# Design review: an antibody Fv against a Corynebacterium DUF4258 protein

The starting design was an antibody Fv that sat against a strand and neighbouring loops of its target, a DUF4258 domain-containing protein from Corynebacterium. All structures were modelled, so every binding effect is a prediction, not a measurement.

Target: MTSELVLTAHARRRMRQRGISQNEILQVLRDPETRFPGKSPGTTQYRKKLGNVICVVAVDDEYPWKIVTVFSVEEGF

Starting design: VH: EVQLQESGPGLVKPSQSLSLTCTVTGYTITRSAEWNWLRQLPGNKLEWMGYIYSSGLTSYNPSLKRRISITRDTSKNQFFLQLNSVTTEDTATYYCARSEVKYGYGMDYWGQGTSVTVSS VL: DIQMTQTTSSLSASLGDRVTISCRASQDIIKFLNWYQQKPDGTVKLLIYYASKLQSGVPSRFSGSGSGTDYSLTISNLDQDDIATYFCQQTFYYPATFGGGTKLEIK

Numbering is sequential along each chain; binder residues are marked VH or VL. CDR-L3 made backbone hydrogen bonds with target Glu33 and Arg35, and VH Glu34 formed a salt bridge with that arginine. CDR-H3 and CDR-L1 covered target Phe36 and Pro37, while CDR-H1 reached Asp61 and CDR-H2 reached Trp65. Each round was compared with the parent, the best design up to that point.

## Round 1: VL Phe92Leu

VL Phe92 lay against target Thr34, Phe36 and Phe77, with a backbone hydrogen bond to Arg35. Versus the parent, Phe92Leu was predicted to bind better, and it was carried forward. Leucine kept everything except the Phe36 contact, so the contacts alone did not explain the gain.

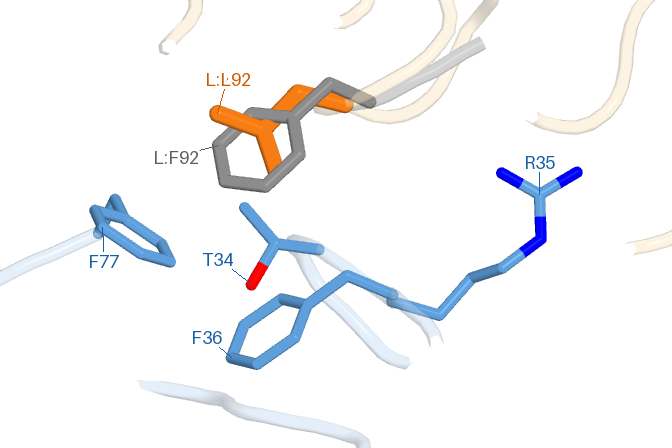
VL Phe92Leu, with the old side chain gray, the new one orange, and target Thr34, Arg35, Phe36 and Phe77 blue. Only one of the repeated predictions is pictured each time, with dashes for its possible hydrogen bonds; the text follows the consensus of the predictions, so the two can differ.

## Round 2: VH Tyr53Gly + VH Tyr105Val + VL Thr91Ile

VH Tyr53 grazed target Asp60 and Asp61, VH Tyr105 covered Arg35 through Pro37, and VL Thr91 made a backbone hydrogen bond to Arg35. Modelling said the mutations greatly weakened the interface. No reliable pose emerged; lost aromatic packing was a plausible cause.

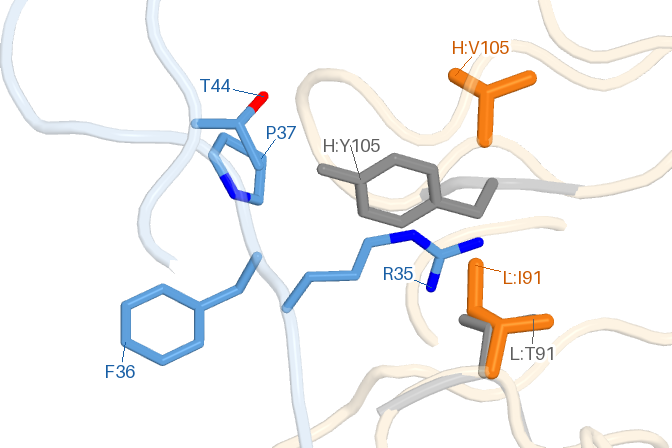
VH Tyr105Val + VL Thr91Ile, overlaid on the parent's pose beside target Arg35, Phe36 and Pro37.

## Round 3: VH Ser32Thr + VL Leu92Ile + VL Tyr94Arg

VH Ser32 contacted target Asp61, VL Leu92 touched Thr34 and Phe77, and VL Tyr94 lay along Pro32 through Arg35. With the parent as baseline, the combination sharply lowered predicted affinity. The Fv could not be placed confidently. An arginine beside target Arg35 may have been repelled, though it was not tested alone.

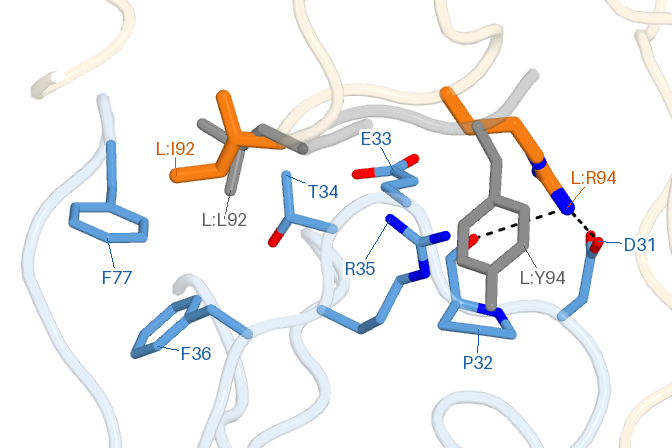
VL Tyr94Arg + VL Leu92Ile near target Pro32, Thr34, Arg35 and Phe77.

## Round 4: VL Tyr93Leu

VL Tyr93 rested on target Thr34 and Phe77. Introduced into the parent, Tyr93Leu was a major setback for predicted binding. The pose became uncertain, suggesting that leucine could not replace the tyrosine's broad, flat surface.

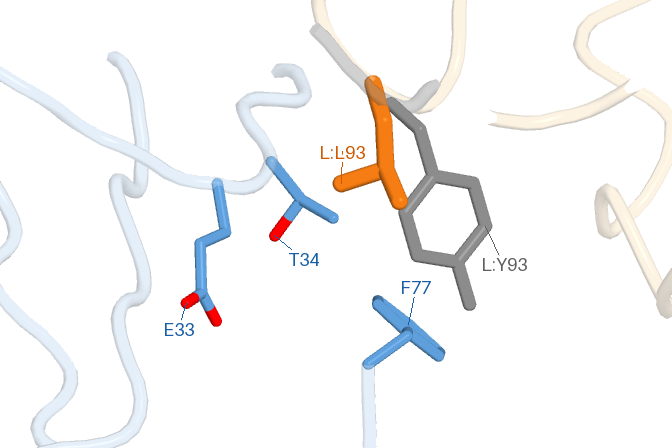
VL Tyr93Leu, overlaid on the parent's pose beside target Glu33, Thr34 and Phe77.

## Round 5: VH Val101Ile + VL Phe32Thr + VL Leu92Tyr

VH Val101 touched target Pro37, VL Phe32 covered Phe36 and Pro37, and VL Leu92 met Thr34 and Phe77. Together, the mutations severely impaired modelled binding. No dependable pose remained, perhaps because packing around this largely hydrophobic patch was disturbed.

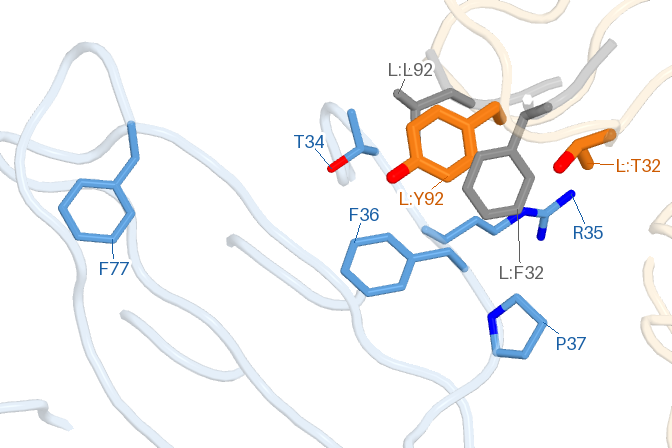
VL Leu92Tyr + VL Phe32Thr near target Thr34, Phe36, Pro37 and Phe77.

## Round 6: VH Tyr53Phe + VL Thr91Tyr + VL Tyr94Ile

VH Tyr53 skimmed target Asp60 and Asp61, while VL Thr91 and VL Tyr94 both hydrogen-bonded to Arg35. The predicted effect was about neutral, and the parent stayed. Both bonds disappeared, but VL Ile94 still packed against target Pro32 and Arg35. New hydrogen bonds from VH Tyr51 to target Arg35 and VH Tyr105 to Thr44 may have compensated.

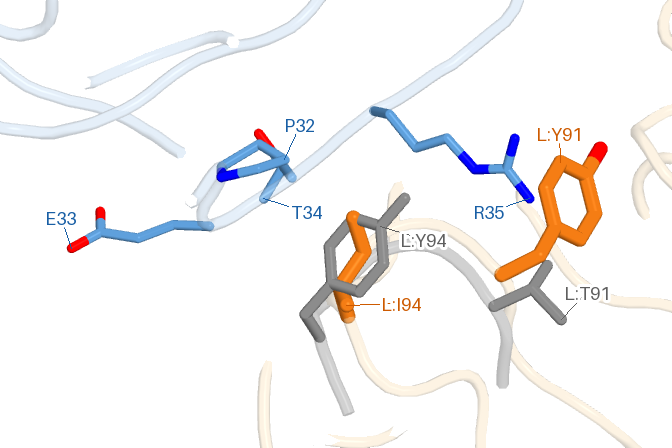
VL Tyr94Ile + VL Thr91Tyr along target Pro32 through Arg35.

## Round 7: VH Tyr105Gly

VH Tyr105 spanned target Arg35, Phe36 and Pro37. Versus the parent, Tyr105Gly was predicted to bind far worse. Removing this side chain alone left the pose unresolved, suggesting that its packing anchored CDR-H3, although glycine could also have loosened the loop.

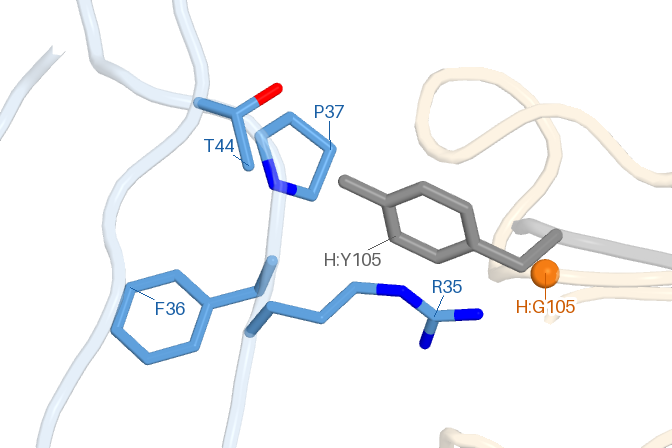
VH Tyr105Gly near target Arg35, Phe36, Pro37 and Thr44.

## Round 8: VH Tyr53Leu + VH Tyr105Ser

VH Tyr53 lightly touched target Asp60 and Asp61, and VH Tyr105 lay across Arg35 through Pro37. Modelling said the pair weakened the interface severely. No convincing pose appeared; serine, like glycine, was probably too small to replace the ring of VH Tyr105.

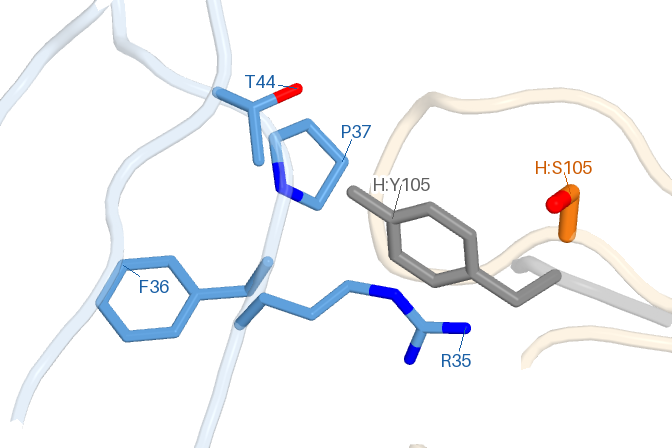
VH Tyr105Ser, overlaid on the parent's pose beside target Arg35, Phe36 and Pro37.

## Round 9: VH Val101Ile

VH Val101 sat against target Pro37. With the parent as baseline, Val101Ile greatly lowered predicted affinity. One added methylene left the placement uncertain, a result the contacts did not explain. This mutation could have sufficed for the loss in round 5.

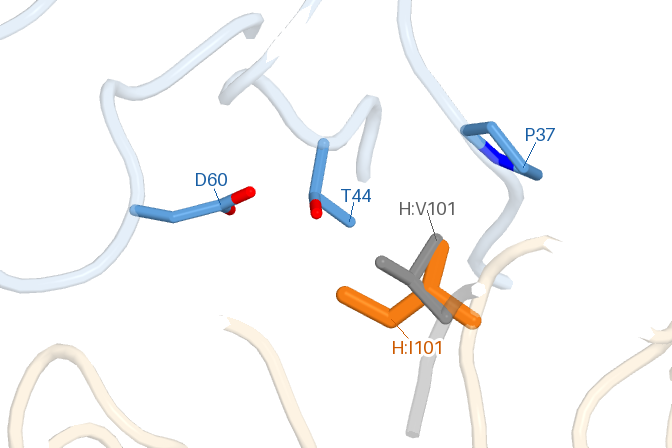
VH Val101Ile near target Pro37, Thr44 and Asp60.

## Round 10: VH Arg31Ile + VH Leu57Tyr + VL Ile30Val

VH Arg31 grazed target Asp61, VH Leu57 met Tyr63 and Trp65, and VL Ile30 touched Phe77. The combination was roughly neutral for predicted binding and was not kept. VH Tyr57 retained target Trp65 but traded Tyr63 for hydrogen bonds to the Leu29 and Arg30 backbone. The other two positions kept their contacts, suggesting a tolerant rim.

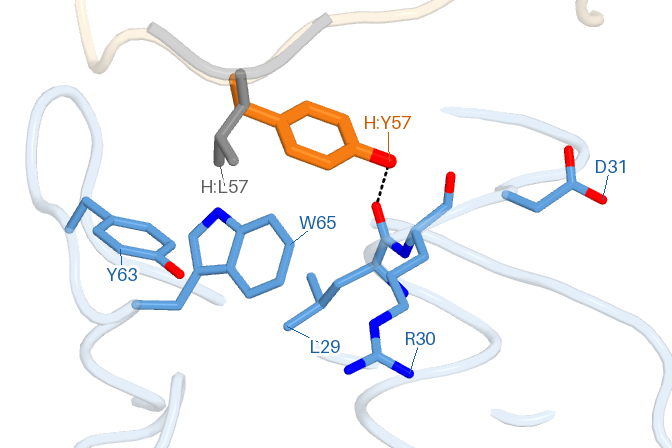
VH Leu57Tyr near target Leu29, Arg30, Tyr63 and Trp65.

## Round 11: VH Arg31Asn + VH Glu34Tyr + VH Tyr105Phe

VH Arg31 brushed target Asp61, VH Glu34 paired with Arg35, and VH Tyr105 covered Arg35 through Pro37. When introduced into the parent, the mutations badly impaired predicted binding. No trustworthy pose resulted. Losing the salt bridge was a likely cause, but the other changes could not be excluded.

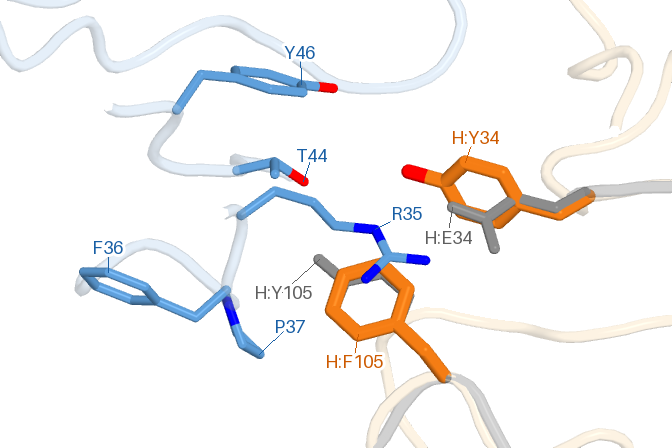
VH Tyr105Phe + VH Glu34Tyr, overlaid on the parent's pose beside target Arg35, Phe36 and Tyr46.

## Round 12: VH Val101Arg + VL Tyr94Leu + VL Ala96Ile

VH Val101 touched target Pro37, VL Tyr94 lined Pro32 through Arg35, and VL Ala96 made no lasting contact. The prediction was strongly favorable, and all three mutations were carried forward.

VH Arg101 kept target Pro37, hydrogen-bonded to Thr44 and the Thr43 backbone, and formed a salt bridge with Asp60. VL Leu94 retained packing on target Pro32 and Arg35 and the backbone bond to Glu33. VL Ile96 grazed target Arg35, while VL Leu92 lost its backbone bond there. The new arginine's long reach to polar partners plausibly drove the gain, but no variant isolated it.

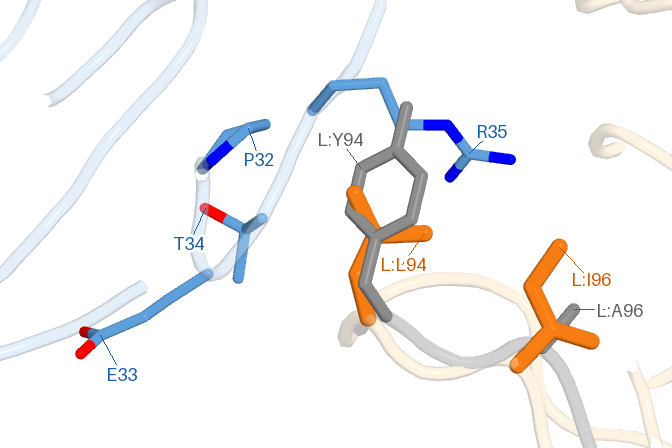
VL Tyr94Leu + VL Ala96Ile along target Pro32 through Arg35.

## Round 13: VH Ser54Thr + VH Tyr105Arg + VL Tyr93Leu

VH Ser54 hydrogen-bonded to target Asp61, VH Tyr105 covered Arg35 through Pro37, and VL Tyr93 met Thr34 and Phe77. Versus the new parent, the variant was expected to bind far worse. Its pose was unresolved, probably because it removed two rings whose separate losses had already proved costly.

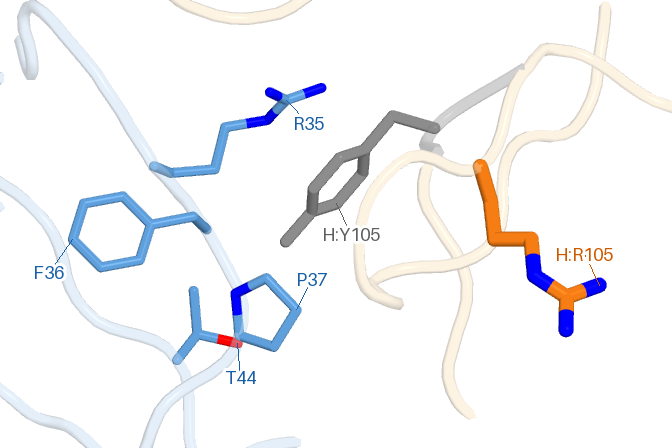
VH Tyr105Arg, overlaid on the parent's pose beside target Arg35, Phe36 and Pro37.

## Round 14: VH Ser32Ala + VH Tyr51Phe + VH Tyr105Thr

VH Ser32 hydrogen-bonded to target Asp61, VH Tyr51 skimmed Arg35, and VH Tyr105 spanned Arg35 through Pro37. Modelling said the mutations weakened the interface. VH Ala32 touched target Asp60 but kept only the backbone bond to Asp61, VH Phe51 still grazed Arg35, and VH Thr105 made no stable contact. A pose survived without the ring, perhaps supported by VH Arg101, which left target Pro37 for Thr44 and Tyr46, though it also approached the like-charged Arg35.

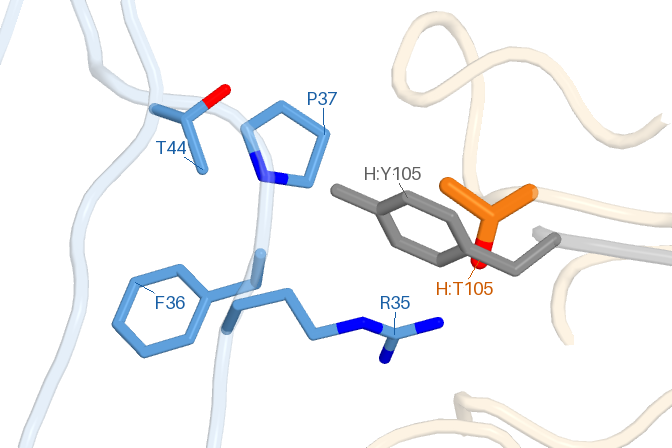
VH Tyr105Thr near target Arg35, Phe36, Pro37 and Thr44.

## Round 15: VH Tyr53Phe + VL Leu94Phe

VH Tyr53 now packed against and hydrogen-bonded to target Asp60, while VL Leu94 touched Pro32 and Arg35. With the parent as baseline, the pair raised predicted affinity, and both were kept. VH Phe53 retained the packing without the hydrogen bond, and VL Phe94 added target Thr34. Broader coverage of the strand may have helped, though neither mutation was tested alone.

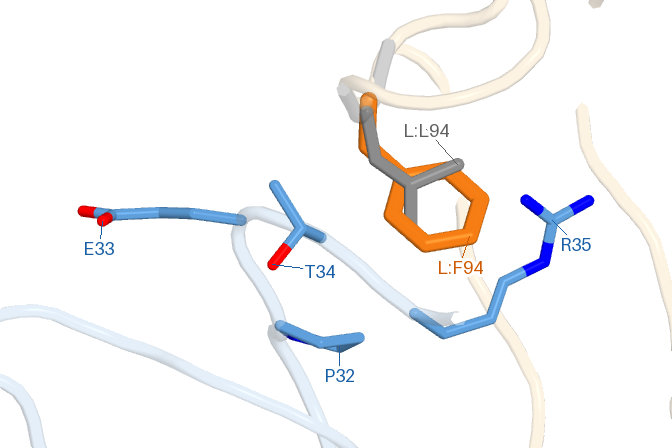
VL Leu94Phe along target Pro32 through Arg35.

## Round 16: VH Ser32Asn + VH Ser55Arg + VH Tyr105Asp

VH Ser32 hydrogen-bonded to target Asp60 and Asp61, VH Ser55 bonded to Trp65, and VH Tyr105 covered Arg35 through Pro37. Introduced into the parent, the set was a large setback for predicted binding. No reliable placement emerged; aspartate was probably a poor substitute for a ring against target Phe36 and Pro37.

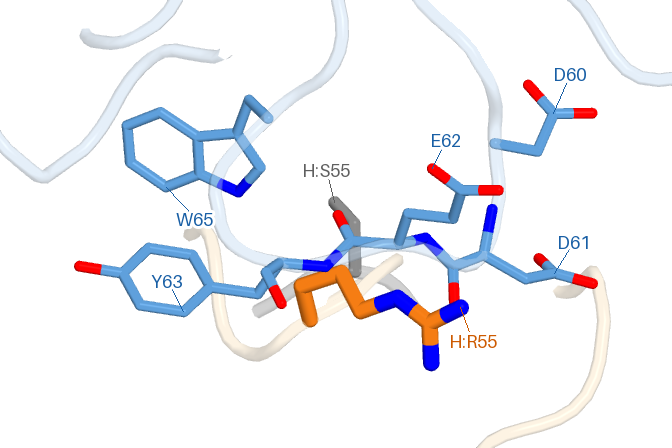
VH Ser55Arg, overlaid on the parent's pose beside target Asp61, Glu62, Tyr63 and Trp65.

## Round 17: VH Ser55Leu

VH Ser55 made a backbone hydrogen bond to target Trp65. Ser55Leu impaired modelled binding. Leucine exchanged that bond for packing against target Asp61, Glu62 and Tyr63. Meanwhile, VH Ser32 lost its backbone bond to target Asp61, VH Phe53 left Asp60, and VH Leu57 left Leu29. The extra bulk apparently displaced its neighbours.

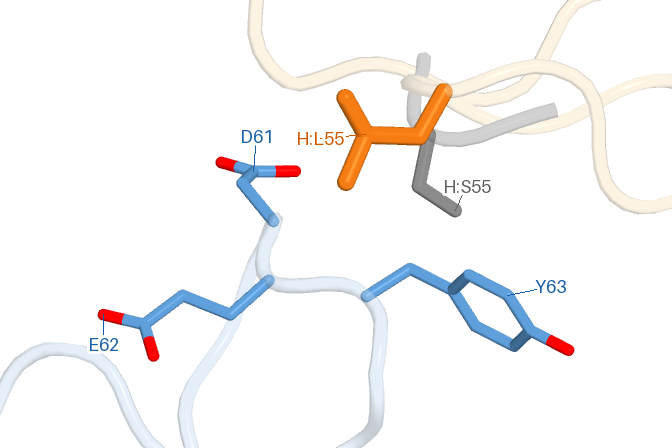
VH Ser55Leu, with the parent overlaid on the new pose beside target Asp61, Glu62 and Tyr63.

## Round 18: VH Glu34Tyr + VL Phe94Trp

VH Glu34 formed the salt bridge with target Arg35, and VL Phe94 lined Pro32 through Arg35. The prediction was strongly unfavorable, and the parent stayed. The pose was uncertain, as in round 11, again implicating the lost charge pair, although tryptophan might also have crowded the strand.

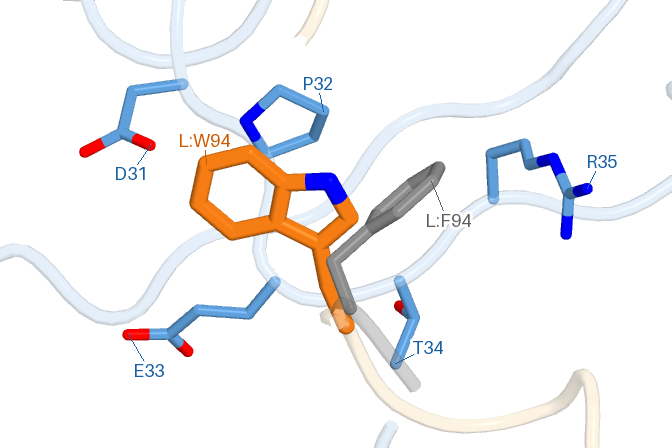
VL Phe94Trp, overlaid on the parent's pose beside target Asp31 through Arg35.

## The final design and what the target wants

The best design came from round 15. It carried VH Tyr53Phe + VH Val101Arg + VL Phe92Leu + VL Tyr94Phe + VL Ala96Ile, had a confidently modelled interface, and was predicted to bind far better than the start.

Final design: VH: EVQLQESGPGLVKPSQSLSLTCTVTGYTITRSAEWNWLRQLPGNKLEWMGYIFSSGLTSYNPSLKRRISITRDTSKNQFFLQLNSVTTEDTATYYCARSERKYGYGMDYWGQGTSVTVSS VL: DIQMTQTTSSLSASLGDRVTISCRASQDIIKFLNWYQQKPDGTVKLLIYYASKLQSGVPSRFSGSGSGTDYSLTISNLDQDDIATYFCQQTLYFPITFGGGTKLEIK

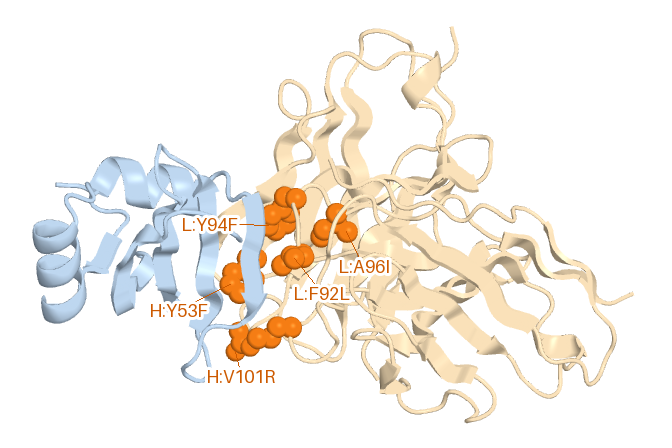
The final complex, with the target pale blue, the binder pale orange, and side chains differing from the start as orange spheres.

The predictions favored a binder built around target Arg35 and its strand: glutamate at VH 34 for the salt bridge, tyrosine at VH 105 across Arg35 through Pro37, and tyrosine at VL 93 against Thr34. Leucine was preferred to phenylalanine at VL 92. VL 94 accepted several hydrophobic side chains that preserved the backbone bond to target Glu33, with phenylalanine in the best combination.

Toward target Asp60, Asp61 and Trp65, the favored design offered arginine at VH 101, phenylalanine at VH 53, and small hydrogen-bonding serines at VH 32, 54 and 55. The first two, like isoleucine at VL 96, were supported only in combination.

The predictions argued most directly against stripping the side chain from VH 105, leucine at VL 93 or VH 55, and isoleucine at VH 101. Combined mutations also cautioned against losing the acid at VH 34 and placing arginine or tryptophan at VL 94.